The surface that the binder covers on the actinobacterial-type integration host factor of Streptomyces runs along an arginine-rich helix with nonpolar patches, taking in the N-terminal loop and a basic region from later in the chain. The binder is a helical miniprotein of 90 residues. All structures and binding effects described here come from computation rather than measurement.

Target sequence: MPLQELTTSDRARALERGIALRRERARILNDVRSGHTSIGEVLSRSDYTVGRIRVKNLLKALPGIGEVRSRDLLKELGIAEQRRVQGLGVRQRRRILEMFPHGESAR

Starting binder sequence: DFFDGFSKEDQEFFLKAIYEESTELKEEILKKISEKEKEEFYKGLEYLKEYLENPESFKFTKEANKIFEILFDIMEKLYEKAKKKKRKKQ

Structure prediction before any mutation:
Amino acid sequence: MPLQELTTSDRARALERGIALRRERARILNDVRSGHTSIGEVLSRSDYTVGRIRVKNLLKALPGIGEVRSRDLLKELGIAEQRRVQGLGVRQRRRILEMFPHGESAR
Amino acid sequence: DFFDGFSKEDQEFFLKAIYEESTELKEEILKKISEKEKEEFYKGLEYLKEYLENPESFKFTKEANKIFEILFDIMEKLYEKAKKKKRKKQ
Repeated sequence: MPLQELTTSDRARALERGIALRRERARILNDVRSGHTSIGEVLSRSDYTVGRIRVKNLLKALPGIGEVRSRDLLKELGIAEQRRVQGLGVRQRRRILEMFPHGESAR
Repeated sequence: DFFDGFSKEDQEFFLKAIYEESTELKEEILKKISEKEKEEFYKGLEYLKEYLENPESFKFTKEANKIFEILFDIMEKLYEKAKKKKRKKQ
């Protein structure tokens, strides 16, 4: 079912939703980067927006963690590079929290 | 990745809307963007066409994601201007 034309109302709704979702994702990652939100607070969310974020990209939002370090961390944690937050097990979540215990305190 | 945070349904819906809007308003969009942006806009339309023909087989390569980011930025600017005009009419 590759292509069907959208109504004018459907196009407006789709555009508004897509813009909102992308802005929310960017806000989440920027809040982690700035320290406004801890990685633990992000991982505690069960909504679809957070669940679809790749763990690698979440880790890269943290200060001092780039492409190389994020890959090393995923390997150490036993997490595939394409893994999304919703796919993390309890043990993997715990391990991430142990590595980055508090967003509001830089310990 | 451009589509982190999107469901598969939202992704398809959004890309379809972008393609249809961009195609319908093509001439207006081309008047408002730089020459460099025009090249990226045309690449974006080609990627969107490819995606919509076979969503299940489309590969979201690094290049494709980058081009979608640029196309989205163009369309977001236009959408925000249209939204402001609507509010001022009230």

Each round mutates the parent sequence, meaning the best binder so far, and is judged against it.

The first round puts glutamine in place of Ala17 and glutamate in place of Phe72, and is predicted to impair binding. Ala17 originally rests against target Arg11 and Leu15, and Phe72 against target Ile19 and Arg22. The variant cannot be placed reliably, so a loss of nonpolar packing is only an inference.

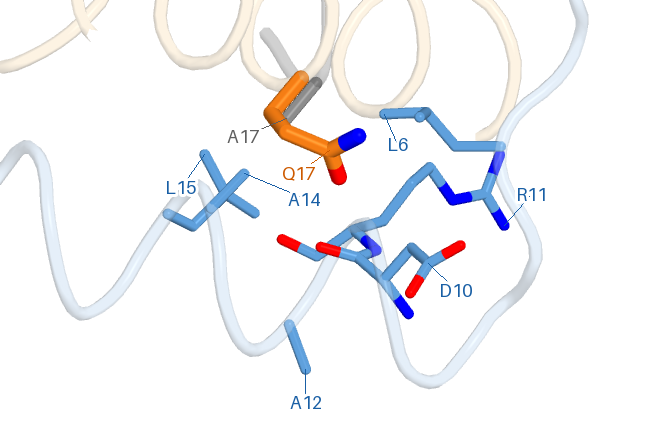
Glutamine (orange) in place of binder Ala17 (gray), laid onto the parent's pose, with target residues including Arg11 and Leu15 in blue. In every panel, a dashed line is a polar contact in that particular model; the text follows the consensus of the predictions, so the two can differ.

Glutamine in place of Glu20 is expected to make little difference, and is not retained. Both side chains lie against target Leu6 and Arg11 and hydrogen-bond to the Leu6 backbone. Glutamine adds a bond to the backbone of target Gln4 but gives up packing against Glu5.

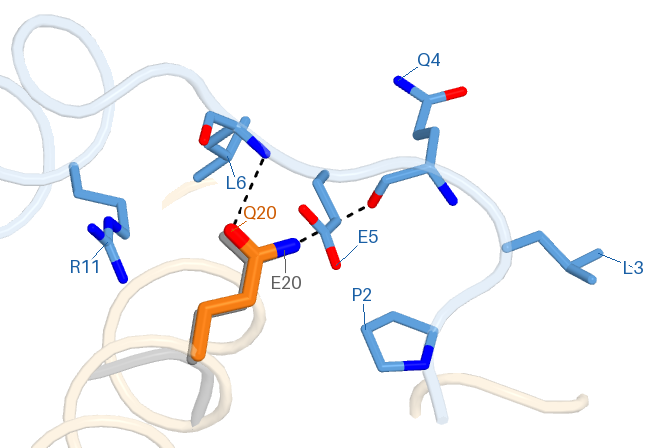
Glutamine in place of binder Glu20, beside target Gln4, Glu5, Leu6 and Arg11.

Tyrosine in place of Phe14, with histidine in place of Tyr79, is predicted to improve binding greatly. Tyr14 still covers target Leu15 and Gly18 and now reaches Arg22. His79 preserves the hydrogen bond to target Glu16 and the packing against Glu16 and Ile19, while adding Leu15. Broader coverage of the helix may explain the gain, though neither mutation can be credited alone. Both enter the parent sequence.

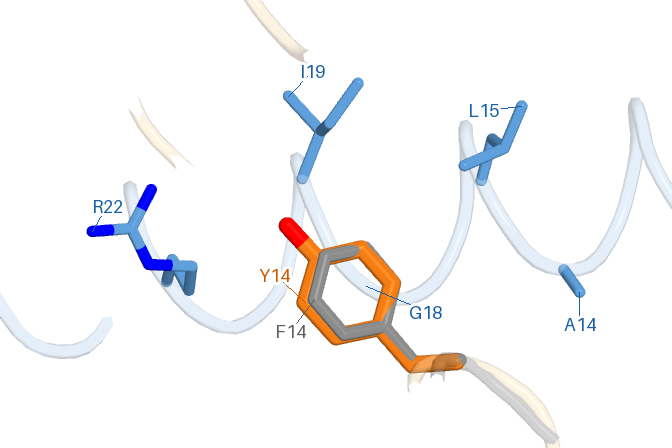
Tyrosine in place of binder Phe14, near target Leu15, Gly18 and Arg22.

The fourth round combines tyrosine in place of Phe6, proline in place of Ser7 and asparagine in place of Lys16, and is expected to hurt severely. In the parent, Phe6 lies over target Gly18, Leu21 and Arg22, Ser7 meets target Tyr48, and Lys16 meets target Leu6. No dependable complex emerges to show which mutation is responsible.

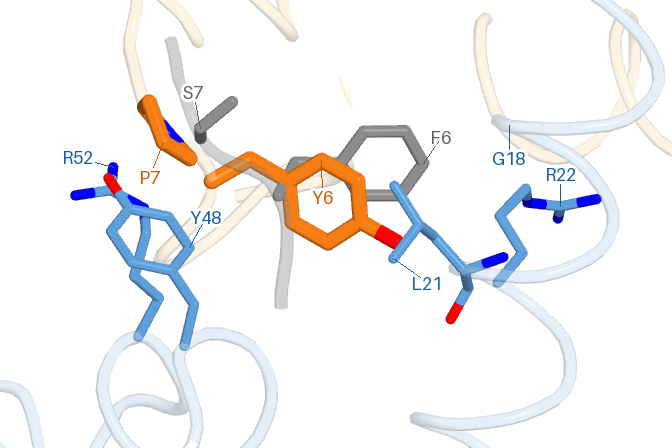
Tyrosine and proline in place of binder Phe6 and Ser7, overlaid near target Leu21, Arg22 and Tyr48.

With tryptophan in place of both Gly5 and Glu21, and isoleucine in place of Asp73, predicted binding is greatly impaired. The acids that paired with target Arg11 and Arg22 are gone, and a bulky ring may crowd the spot where Gly5 only grazed the target. The variant's position is too uncertain to confirm either explanation.

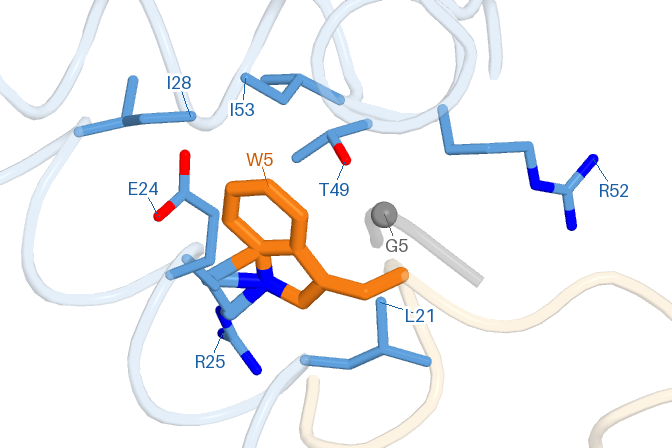
Tryptophan in place of binder Gly5, among target Leu21, Thr49, Arg52 and Ile53.

Serine in place of Ala17 is expected to hurt badly. Although no trustworthy arrangement is found, this single mutation suggests that a hydroxyl is poorly tolerated where alanine's methyl group meets target Arg11 and Leu15. A preference for a small nonpolar residue would also fit the earlier glutamine result.

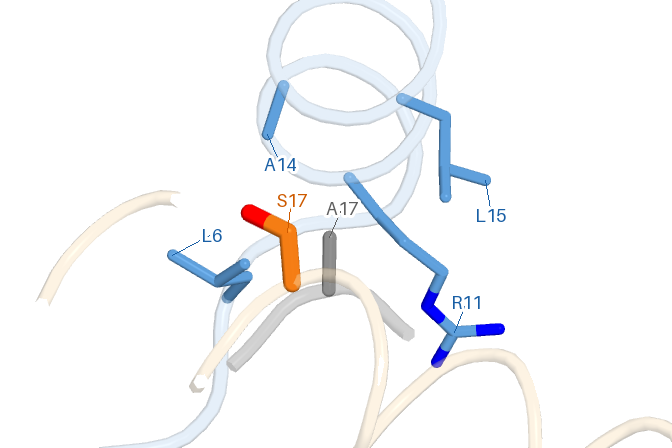
Serine in place of binder Ala17, overlaid near target Arg11 and Leu15.

The seventh round again puts glutamine in place of Glu20, now in the parent carrying Tyr14 and His79, and is predicted to improve binding. Like glutamate, it lies against target Glu5, Leu6 and Arg11 and bonds to the Leu6 backbone, so these contacts do not explain the gain. Elsewhere, binder Ser7 acquires hydrogen bonds to target Tyr48 as other contacts shift. Gln20 is kept, showing that a mutation's computed value can depend on its background.

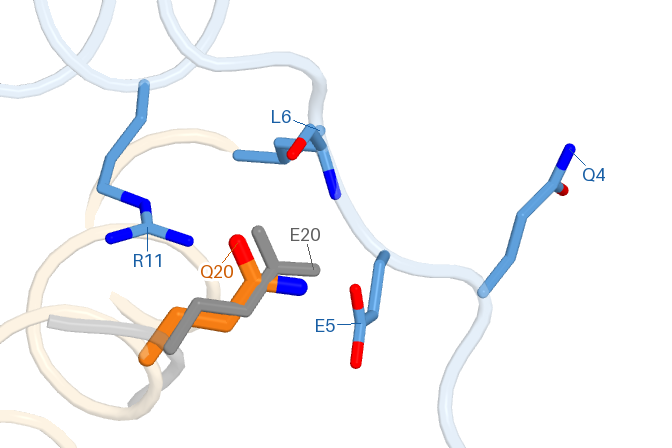
Glutamine in place of binder Glu20, with target Glu5, Leu6 and Arg11.

Tyrosine in place of Phe6, paired with glycine in place of Glu21, is predicted to impair binding sharply. Glycine removes a salt bridge to target Arg11 and packing against Leu15, and may loosen the binder's first helix. Both Tyr6 variants lack a reliable binding geometry, but neither tests that mutation alone.

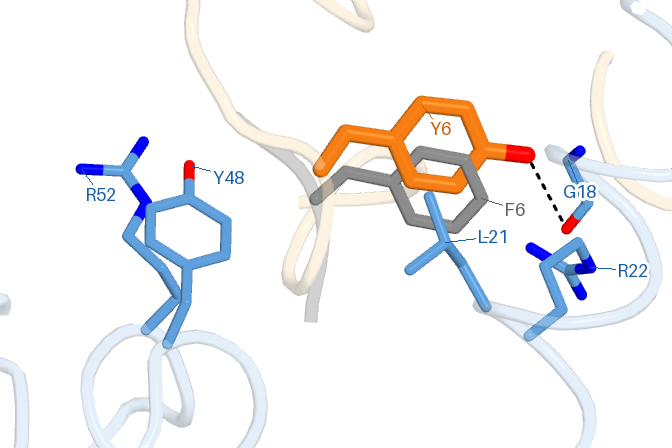
Tyrosine in place of binder Phe6, beside target Gly18, Leu21 and Arg22.

Glutamine in place of Gly5, leucine in place of Ile33 and methionine in place of Phe72 are together expected to hurt greatly. In the parent, Gly5 bonds backbone to backbone with target Arg52, Phe72 leans on target Arg22, and Ile33 has no persistent partner. How the variant would sit is unresolved, leaving the cause open.

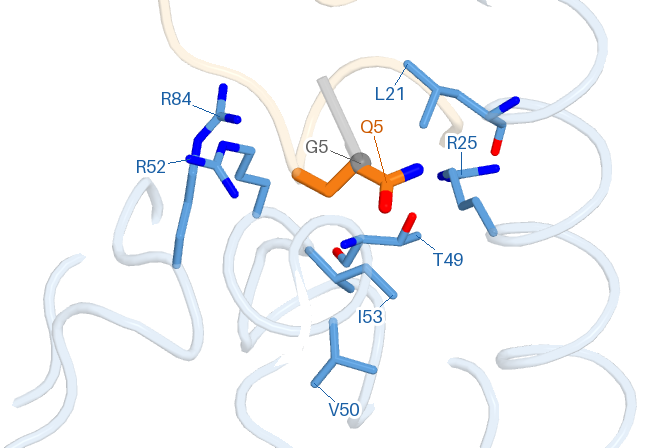
Glutamine in place of binder Gly5, overlaid near target Leu21, Arg25 and Arg52.

The tenth round brings valine in place of Phe13, lysine in place of Glu39 and leucine in place of Glu40, and is expected to help. Valine keeps contact with target Ala14 but no longer reaches Leu6 or Asp10, while binder positions 39 and 40 make no lasting contact before or after. These local changes offer no clear explanation, although the backbone of the binder's N-terminal loop gains hydrogen bonds to target Arg84 and Arg25 as other loop contacts lapse. All three mutations are carried forward.

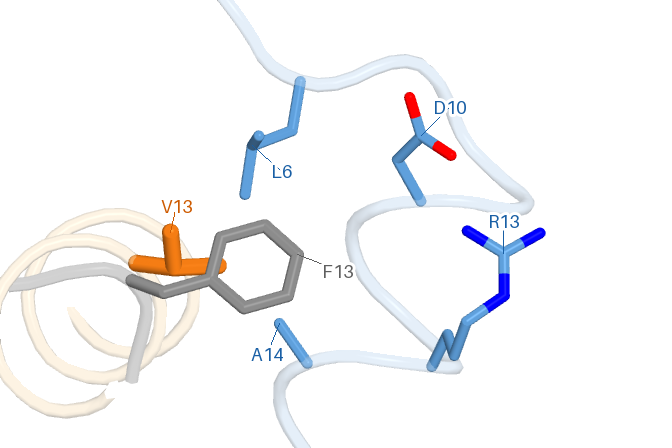
Valine in place of binder Phe13, near target Leu6, Asp10 and Ala14.

Aspartate in place of Tyr14, tyrosine in place of Ile18 and lysine in place of Glu80 are predicted to impair binding severely. Tyr14 and Ile18 both cover target Leu15 in the parent, and Glu80 pairs with target Arg23. With no credible model of the complex, disrupted nonpolar packing and repulsion between lysine and arginine remain conjectures.

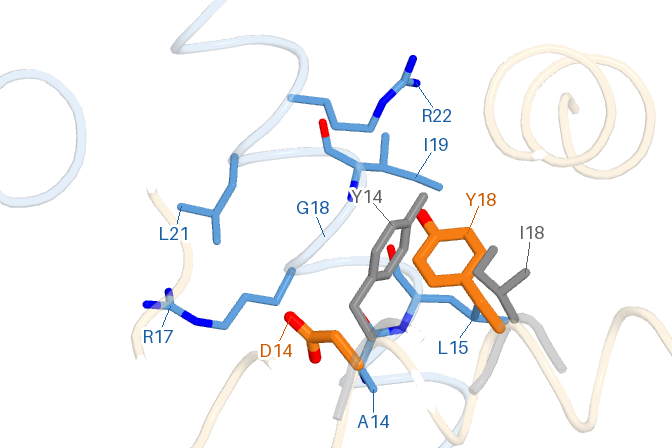
Aspartate and tyrosine in place of binder Tyr14 and Ile18, overlaid near target Leu15, Gly18 and Arg22.

In the twelfth round, glutamine in place of both Gly5 and Asp10 is expected to hurt. Gln5 gains packing against target Leu21, Arg22 and Arg25 but loses glycine's backbone bond to Arg52. Gln10 still bonds to target Tyr48 but forfeits the salt bridge to Arg17 and packing against Arg17 and Leu21. The new contacts apparently fail to repay these losses.

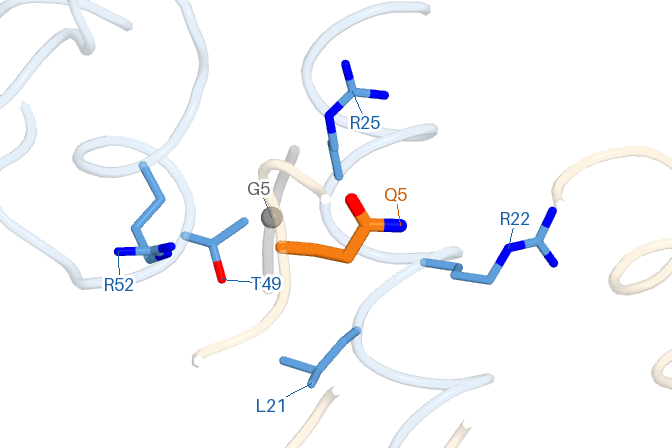
Glutamine in place of binder Gly5, among target Leu21, Arg22, Arg25 and Arg52.

With aspartate in place of Phe6, valine in place of Ile18 and glutamine in place of Glu69, the prediction is for greatly impaired binding. Asp6 finds a salt bridge to target Arg17 but leaves Gly18 and Arg22, and the shorter Val18 scarcely reaches target Leu15. Gln69 trades salt bridges to target Arg22 and Arg25 for a hydrogen bond to Arg22. Any of these losses could contribute.

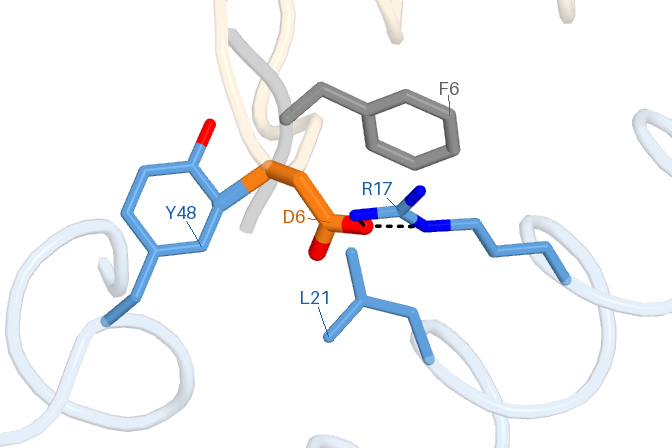
Aspartate in place of binder Phe6, with the parent laid onto the new pose, near target Arg17, Leu21 and Tyr48.

Valine in place of Leu52, tryptophan in place of Glu53 and tyrosine in place of Glu76 are expected to hurt substantially. In the parent, Leu52 touches target Leu3, Glu53 has no steady partner, and Glu76 lies against target Ile19 while pairing with Arg22 and Arg23. Losing that charge pairing is a plausible cause, though the variant's placement is uncertain.

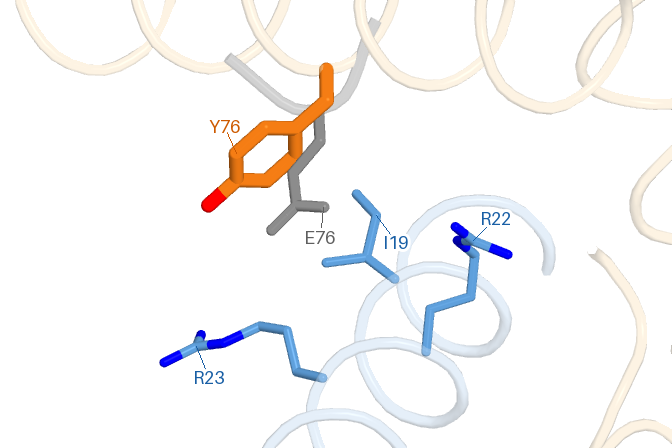
Tyrosine in place of binder Glu76, beside target Ile19, Arg22 and Arg23.

Serine in place of Lys16 is predicted to impair binding greatly. Lysine stretches along target Leu3 and Leu6 and bonds to the Gln4 backbone, whereas serine only brushes the leucines. Reach seems to matter here, with lysine's hydrocarbon stem serving as a packing surface. The binder's N-terminal loop also loses backbone bonds to the target.

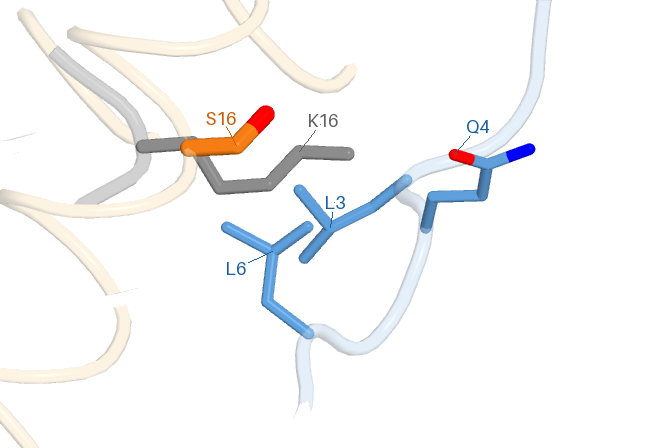
Serine in place of binder Lys16, near target Leu3, Gln4 and Leu6.

Isoleucine in place of Asp4 is expected to hurt severely. Aspartate forms a salt bridge with target Arg54 and hydrogen-bonds to its backbone and to Asn57. Isoleucine settles against target Arg25, Arg52 and Ile53 but supplies none of these polar links, suggesting that packing alone cannot satisfy this basic site.

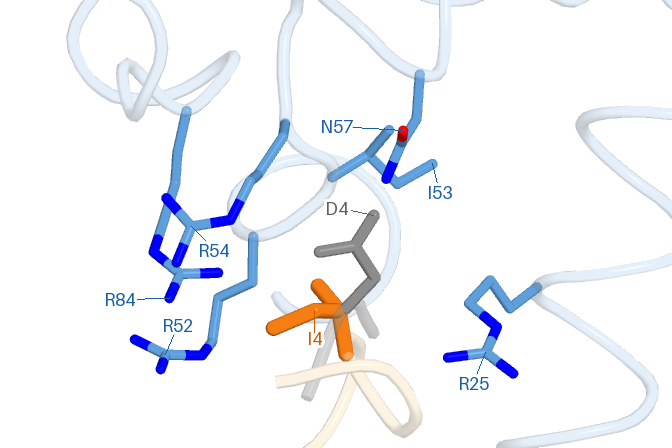
Isoleucine in place of binder Asp4, among target Arg25, Ile53, Arg54 and Asn57.

The best design overall is therefore that of the tenth round, carrying Val13, Tyr14, Gln20, Lys39, Leu40 and His79. It is predicted to bind far better than the starting binder, and its interface is modelled with confidence.

Final binder sequence: DFFDGFSKEDQEVYLKAIYQESTELKEEILKKISEKEKKLFYKGLEYLKEYLENPESFKFTKEANKIFEILFDIMEKLHEKAKKKKRKKQ

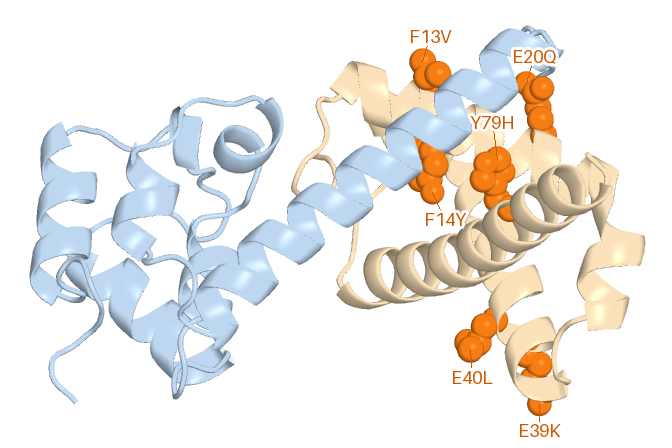
The final complex, with the target pale blue, the binder pale orange and side chains that differ from the start as orange spheres.

The predictions favor a binder that covers the target helix's nonpolar patches and meets the surrounding arginines with acids. Single mutations give the clearest guidance: aspartate at binder position 4 for target Arg54 and Asn57, a long side chain such as lysine at 16 for target Leu3 and Leu6, and a small nonpolar alanine at 17. Glutamine at 20 is favored in the background containing Tyr14 and His79, themselves favored as a pair.

Combined mutations support, less directly, keeping the binder's Gly5, the packing residues Phe6, Ile18 and Phe72, and the acids at 10, 21, 69, 73, 76 and 80, while position 13 needs no aromatic ring. The predictions argue against removing acids that face arginines, shortening Lys16, or putting polar groups where the binder's Ala17 meets the target's Leu15.